User: The target is a putative chaperone protein from Escherichia coli.

Target sequence: MGQGDAMYELGKYYLTNNDDPENNAEAIQWLTGAAQRGRIEAIFLLAEMYLYGTKDIAKDENHALHWYEKATRLGSTEAQHQTAAMYAQGTGTKIDNKQAWMWLTIAGNNNPWIEKDALRCLMSEQDIQDAEQTAANCKRLLRI

Starting Fv, numbered sequentially along each chain: VH: EVQLVESGGGLVQPKGSLKLSCAASGFTFKTYWMNWVRQAPGKGLEWVARIQNLQGLYVTYYADSVKDRFTISRDDSQSMLYLQMNNLKTEDTAMYYCVREPPDYWGQGTSVTVSS VL: DIQMTQSPASLSASVGETVTITCRASGNVYPRLAWFQQKQGKSPQLLVYNTYFLADGVPSRFSGSGSGTQYSLKINSLQPEDFGSYYCQHYRRPPLTFGGGTKLEIK

The two are predicted to dock like this:
Amino acid sequence: MGQGDAMYELGKYYLTNNDDPENNAEAIQWLTGAAQRGRIEAIFLLAEMYLYGTKDIAKDENHALHWYEKATRLGSTEAQHQTAAMYAQGTGTKIDNKQAWMWLTIAGNNNPWIEKDALRCLMSEQDIQDAEQTAANCKRLLRI
Amino acid sequence: EVQLVESGGGLVQPKGSLKLSCAASGFTFKTYWMNWVRQAPGKGLEWVARIQNLQGLYVTYYADSVKDRFTISRDDSQSMLYLQMNNLKTEDTAMYYCVREPPDYWGQGTSVTVSS
Amino acid sequence: DIQMTQSPASLSASVGETVTITCRASGNVYPRLAWFQQKQGKSPQLLVYNTYFLADGVPSRFSGSGSGTQYSLKINSLQPEDFGSYYCQHYRRPPLTFGGGTKLEIK
Repeated sequence: MGQGDAMYELGKYYLTNNDDPENNAEAIQWLTGAAQRGRIEAIFLLAEMYLYGTKDIAKDENHALHWYEKATRLGSTEAQHQTAAMYAQGTGTKIDNKQAWMWLTIAGNNNPWIEKDALRCLMSEQDIQDAEQTAANCKRLLRI
Repeated sequence: EVQLVESGGGLVQPKGSLKLSCAASGFTFKTYWMNWVRQAPGKGLEWVARIQNLQGLYVTYYADSVKDRFTISRDDSQSMLYLQMNNLKTEDTAMYYCVREPPDYWGQGTSVTVSS
Repeated sequence: DIQMTQSPASLSASVGETVTITCRASGNVYPRLAWFQQKQGKSPQLLVYNTYFLADGVPSRFSGSGSGTQYSLKINSLQPEDFGSYYCQHYRRPPLTFGGGTKLEIK
């Protein structure tokens, strides 16, 4: 049993027990610790909290992208699709079609927010070749 | 206060057309993704269509039951959401709701009845 | 497409009881799962979004939880105003399907 698993369970406990006004702050601390240790579910929950904001966390799309990128590098296909969409659309980052193409290549073409063919219309052949080379290198180095 | 007000419902014959409107106020409409959801009489909720914002390139999605017959659109300068419904069928009879995403605010709905 | 299986379809309970309504998704929707309450003749109202977070103005006796494909809404100490229909919905990716609903009735 990993420390990240225990931290995630504590974070969930504080999110579901609303009788103490400090429970949301406590939940955020535990979820952050779990996310730092690579617990995918904690990463996604924090990323969504930053993406949309909560009563206790101001919306911060750049911070949300940070967490989605961590899950992406850990091999989460769902995070890879989210990260690709954020780069293609400029959510929390400047638009970067090469990064979007790279993660779409790794995750597959069934992204629910962008289509690879539409993205191709915005990219040069060199950009596409560079992104595909980076995707191949990334898959090998991260063993994903 | 956030408000979503649907209009344009009514009685229409099968294979007819109808265009629904939703007037939004009390929030920055152009930054939100918007949806239509419907509810047939005595039945549950059914998602119909979504349109993303400018940042999301206005990408649209449709339930299979309405694909190629319905068109969702938006006018950000007027804070309006639309649903063009063509080739209507009796199974399209429902209350139609305008819903922003996340789905925290719903309109009161506009009724569409498709009947011979 | 991800389908939502909501249970039970109907539930009778007394004021003061605690009830739990569940949804099972046919694929991973975490954390993009919402719960709604609908009173007869009214529009649905959001209770919980992103699995855990109460919408503004929702009493703390409501709570959501879940992960992966299994989700629940718990209502502690039922009040007369809590009777009505409840729906889950995922918004992970289109189609944004709803559960079949749960009618919560006074016993």

Advisor: All structures and binding effects here are computed rather than measured, and may be mistaken.

User: Give me a call on VL Y49E/Y52H: keep, cut, or indifferent?

Advisor: Cut; predicted binding worsens sharply. In the starting design, our template, VL Tyr52 lies against target Lys12, Leu15, Thr16 and Leu45, while framework Tyr49 grazes target Gly53 and Thr54. The variant has no reliable placement, and either replacement could be responsible.

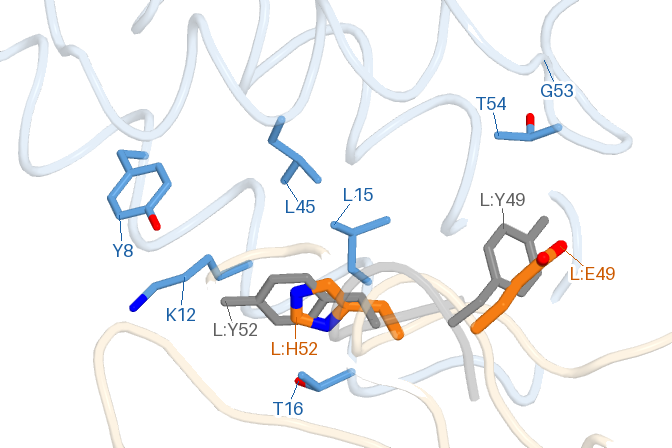
VL Y49E/Y52H near target Leu15, Leu45 and Gly53, with old side chains gray, new ones orange and target residues blue. Each close-up shows one of several predicted models, with close polar atoms joined by dashes; some don't hold up in repeat predictions, and the text doesn't count them.

User: Should I prioritize VL Y52I when choosing which binders to make?

Advisor: No, deprioritize it; predicted binding falls steeply, with no dependable docking. Isoleucine is hydrophobic but short and branched, so it may fail to cover the target's Leu15 and Leu45 patch as a flat ring does.

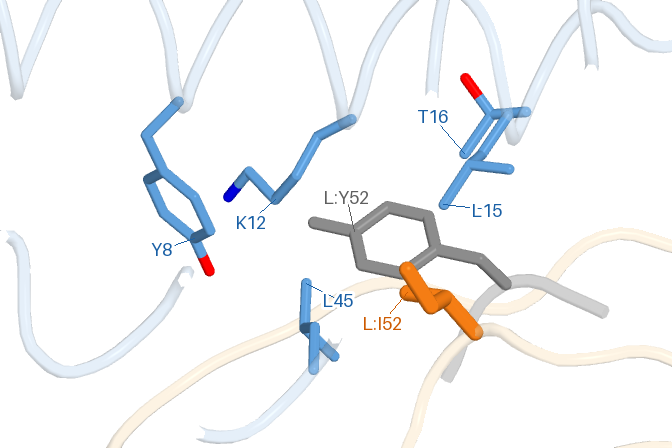
VL Y52I with target Lys12, Leu15, Thr16 and Leu45.

User: Does VL Y52D/R93K impair binding to the target?

Advisor: Yes, modelled binding is severely impaired, again without a trustworthy pose. Aspartate brings charge to a largely hydrophobic patch, a plausible cost. But VL Arg93, which touches target Pro112, changes too, so the blame is uncertain.

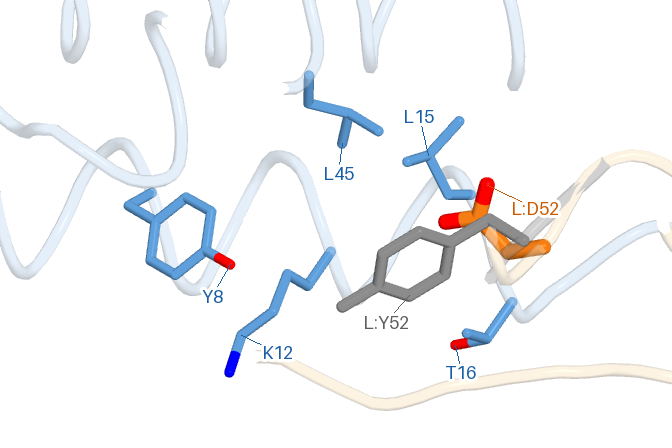
VL Y52D, laid onto the earlier pose, near target Lys12, Leu15 and Leu45.

User: Is VL Y49F deleterious to binding?

Advisor: Yes, it is predicted to be strongly deleterious here, leaving no convincing pose. Only a hydroxyl goes, from a residue that just brushes target Gly53 and Thr54. The contacts don't explain this; the template may simply be easy to unsettle.

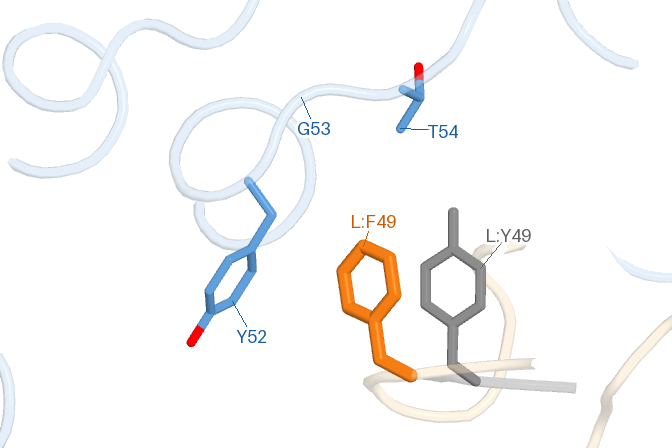
VL Y49F beside target Tyr52, Gly53 and Thr54.

User: Is the interaction likely to be reinforced by VL L54I?

Advisor: No, it is predicted to stay as is. Either side chain only skims target Asn18, and VL Pro31 loses touch with target Phe44 at no evident cost. The template stays.

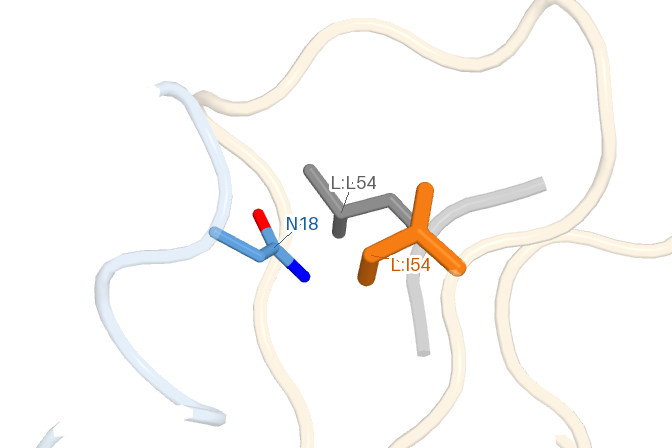
VL L54I next to target Asn18.

User: With VH L57I, does the binder become less sticky toward the target?

Advisor: No, it is predicted to become much stickier. Leucine here in CDR-H2 makes no lasting contact, whereas isoleucine meets target Leu122. Nearby, VH Leu54 gains target Ala88 and Ala118, and VH Gln55 hydrogen-bonds to the Ala88 backbone. The changed branching may help the whole loop settle against this hydrophobic surface. This becomes the template.

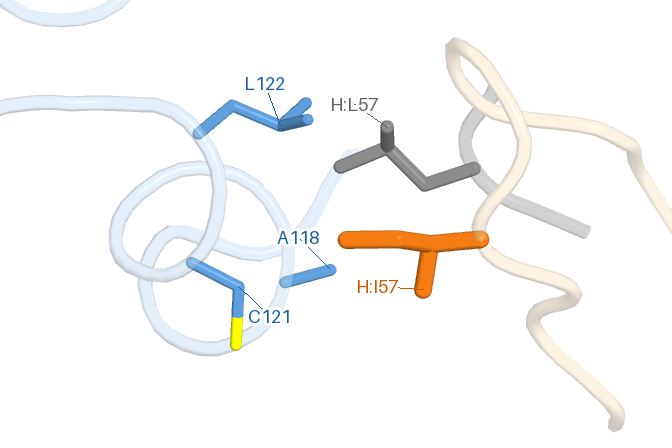
VH L57I near target Ala118, Cys121 and Leu122, with the old binder laid onto the new pose.

User: Keep, cut, or indifferent on VL Y52W/R92N?

Advisor: Indifferent; predicted binding is flat. VL Trp52 covers the same target residues as tyrosine, suggesting that a large aromatic suits the site. VL Asn92 trades arginine's packing against target Glu78 for hydrogen bonds to Glu78 and, through its own backbone, target Trp113. Elsewhere, VH Tyr61 and VL Tyr30 lose hydrogen bonds. Neither replacement is kept.

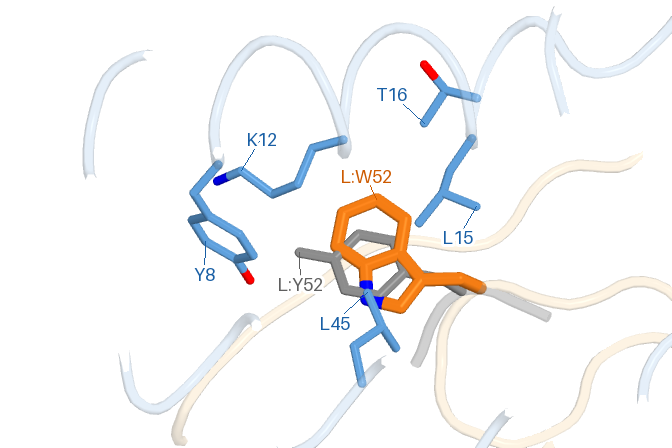
VL Y52W against target Lys12, Leu15, Thr16 and Leu45.

User: Should I prioritize VL R92W?

Advisor: No particular reason; expected binding is unchanged. Tryptophan in CDR-L3 keeps the contact with target Glu78 and adds target Trp113, but the extra surface brings no net benefit.

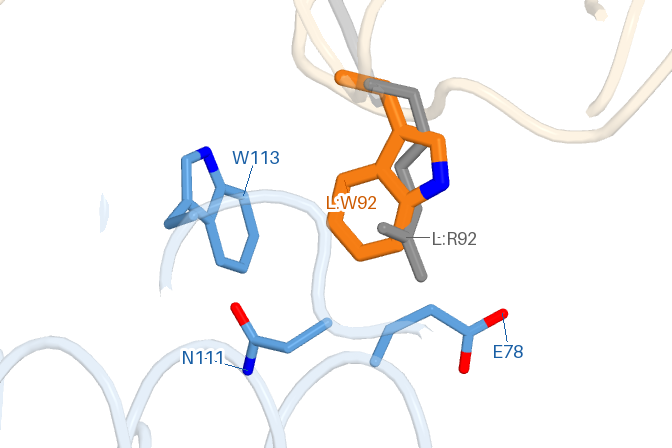
VL R92W with target Glu78, Asn111 and Trp113.

User: Does VL P31F impair binding?

Advisor: No, it improves predicted binding. Proline in CDR-L1 touches target Phe44 and Glu48; phenylalanine reaches Tyr8, Glu41, Phe44 and Leu45. The larger ring probably covers this partly hydrophobic surface better, outweighing the hydrogen bonds VL Tyr30 loses to target Tyr8 and Glu41. It joins VH L57I in the template.

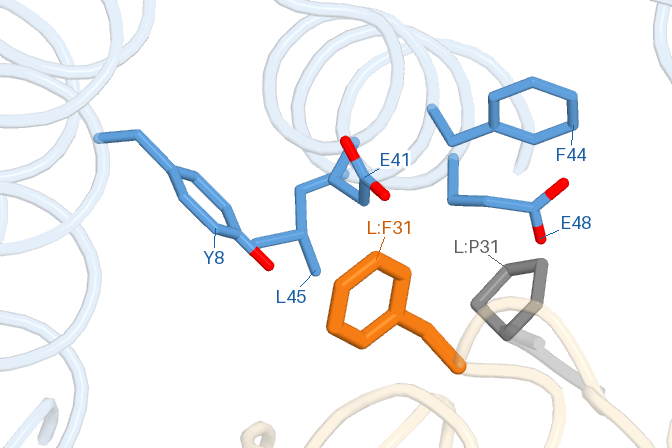
VL P31F among target Tyr8, Glu41, Phe44, Leu45 and Glu48.

User: Is VL R92Y deleterious?

Advisor: No, it is predicted to be neutral. Arginine's salt bridge to target Glu78 becomes a hydrogen bond, and the ring also touches target Pro112 and Trp113. These changes may offset each other, and arginine stays.

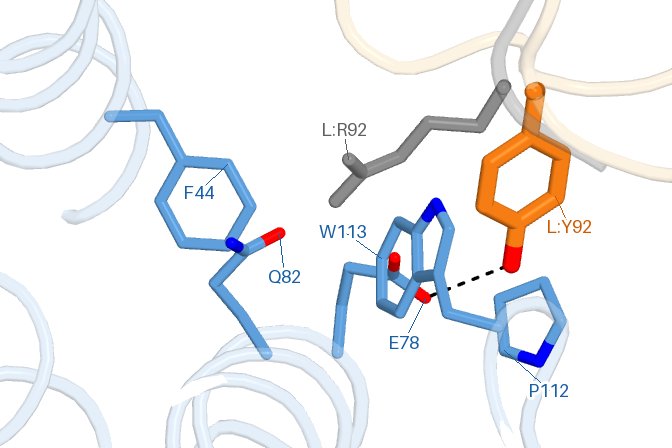
VL R92Y near target Glu78, Pro112 and Trp113.

User: Is the interaction likely to be reinforced by VL R93I?

Advisor: No, the model leaves it about level. Isoleucine retains the contact with target Pro112 but gives up a salt bridge to Glu78 and a hydrogen bond to the Asn110 backbone. Those polar links look dispensable, perhaps because water competes for them.

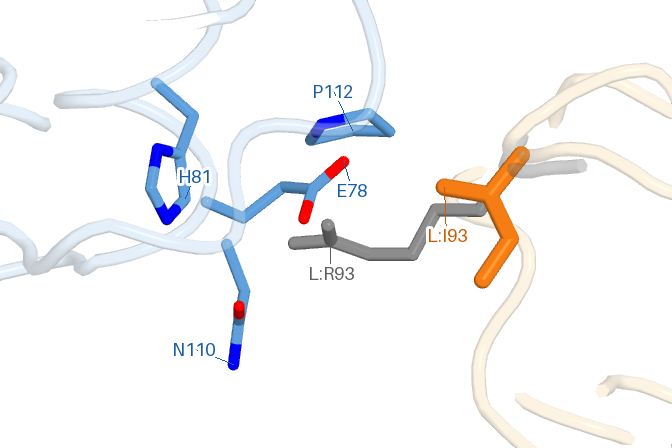
VL R93I with target Glu78, Asn110 and Pro112.

User: Does VH E101F make the binder less sticky?

Advisor: No, it is predicted to be equally sticky. Neither residue at this CDR-H3 position holds a consistent target contact, while VL Arg32 shifts its packing from target Glu48 to Trp113. The template is unchanged.

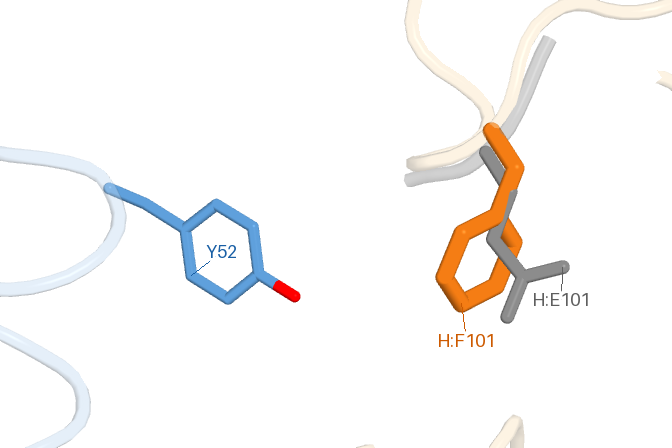
VH E101F near target Tyr52.

User: What is your call on VL P94S?

Advisor: Indifferent; computed binding is flat. Proline only grazes target Pro112 and serine has no regular partner, so little seems at stake, although VH Trp33 loses contact with target Gln89.

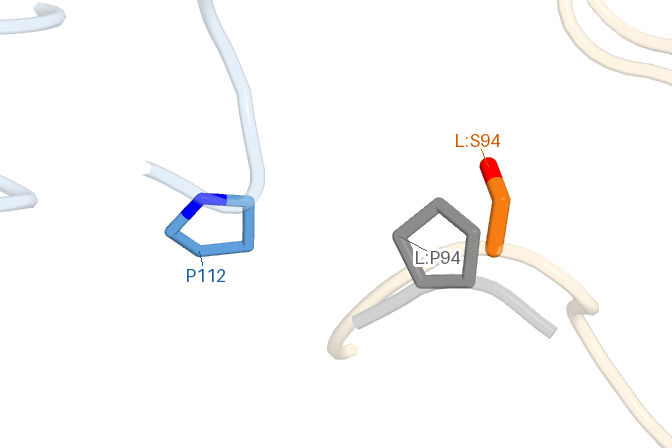
VL P94S beside target Pro112.

User: Does VL R92Q deserve priority?

Advisor: Not particularly; predicted binding holds steady. Glutamine hydrogen-bonds to target Glu78 in place of the salt bridge. Every residue tried here finds some way to meet Glu78, so positive charge appears optional.

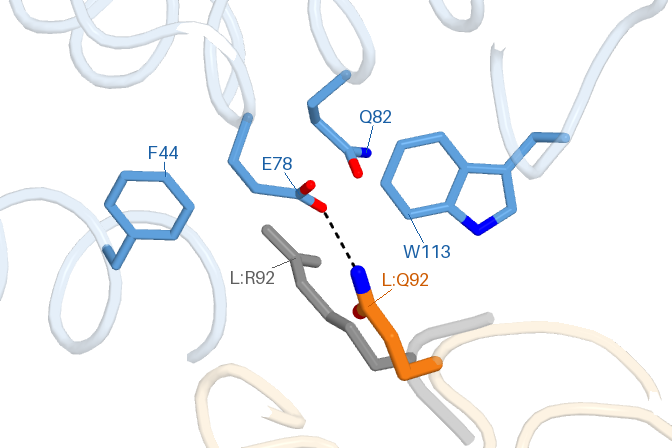
VL R92Q with target Glu78, Gln82 and Trp113.

User: Does VL Y49F impair binding on the current template?

Advisor: No; predicted binding is left intact, unlike in the earlier round. VL Tyr49 now hydrogen-bonds to the target's Gly53 backbone, yet phenylalanine, which merely brushes target Tyr52 and Gly53, does as well. Perhaps the better modelled fit elsewhere makes this template more forgiving. It stays as it is.

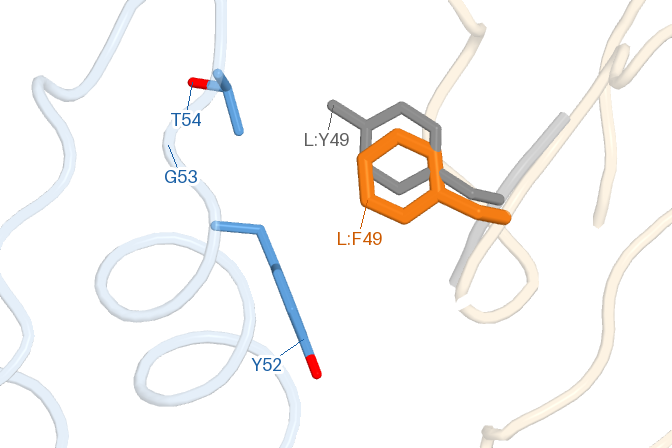
VL Y49F alongside target Tyr52, Gly53 and Thr54.

User: Is VL F53L deleterious?

Advisor: No, it is neutral in the predictions. Leucine in CDR-L2 keeps target Met49 and Thr54 but misses Leu15, while VL Asn50 picks up target Glu48. A smaller hydrophobic side chain seems sufficient, though not enough to change the template.

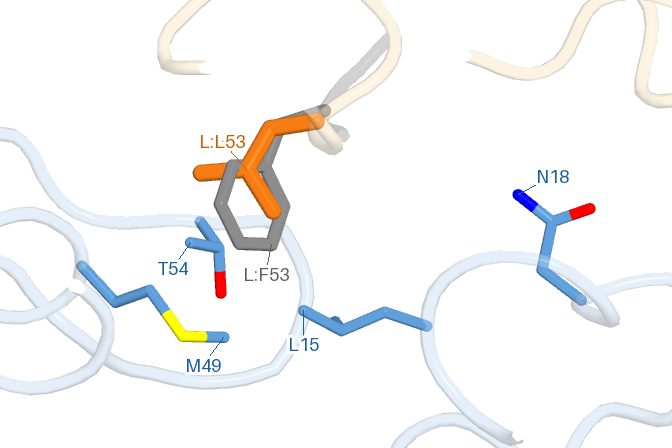
VL F53L with target Leu15, Met49 and Thr54.

User: Is the interaction likely to be reinforced by VH E101F/VL Y49L?

Advisor: Yes, it is predicted to be reinforced. VH Phe101 now rests against target Trp113, where glutamate had no steady partner. VL Leu49 drops the hydrogen bond to target Gly53 and leaves the interface, and VH Tyr32 gains one to target Lys59. E101F alone was neutral and Y49L is untested alone, so neither gets sole credit; the smaller leucine may allow a shift that brings the rings together. Both are kept.

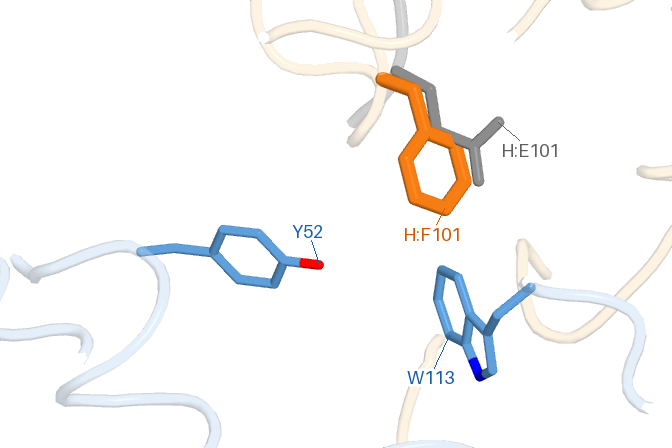
VH E101F near target Tyr52 and Trp113.

User: Which design is best overall?

Advisor: The one carrying VH L57I/E101F and VL P31F/Y49L. It is predicted to bind far better than the start, with a confidently modelled interface.

Final sequence: VH: EVQLVESGGGLVQPKGSLKLSCAASGFTFKTYWMNWVRQAPGKGLEWVARIQNLQGIYVTYYADSVKDRFTISRDDSQSMLYLQMNNLKTEDTAMYYCVRFPPDYWGQGTSVTVSS VL: DIQMTQSPASLSASVGETVTITCRASGNVYFRLAWFQQKQGKSPQLLVLNTYFLADGVPSRFSGSGSGTQYSLKINSLQPEDFGSYYCQHYRRPPLTFGGGTKLEIK

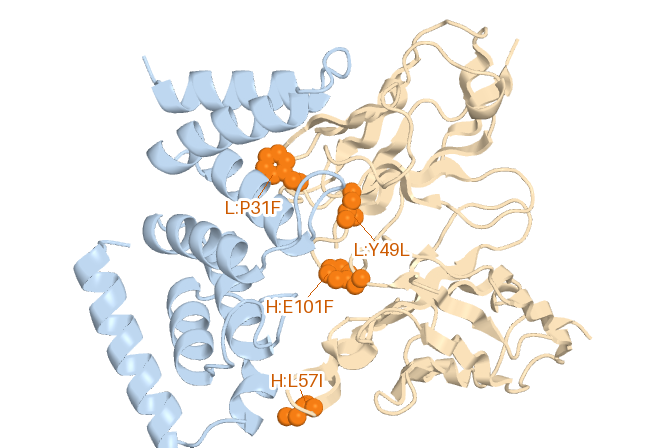
The final complex, with the target pale blue, the binder pale orange and side chains that differ from the start as orange spheres.

User: What does this target want from a binder?

Advisor: The predictions favor well-fitted hydrophobic contacts across several patches. They favor isoleucine at VH 57 against target Leu122, with VH Leu54 and Gln55 meeting target Ala88. Target Trp113 lies against VH Trp33 and Phe101, the latter helping only alongside VL Leu49.

On the target's Leu15, Phe44 and Leu45 surface, they favor phenylalanine at VL 31, a large aromatic at VL 52 and a hydrophobic residue at VL 53. VL Arg32 forms salt bridges with target Glu48 and Glu78, though its importance is untested. VL 92, 93 and 94 tolerate the replacements tried, without gain.

The predictions discourage smaller or charged residues at VL 52, with the caveat that only isoleucine was tried alone, and all those losses arose on a starting template that even VL Y49F upset. They also show that more contacts need not improve predicted binding, and that a replacement can behave differently from one template to the next.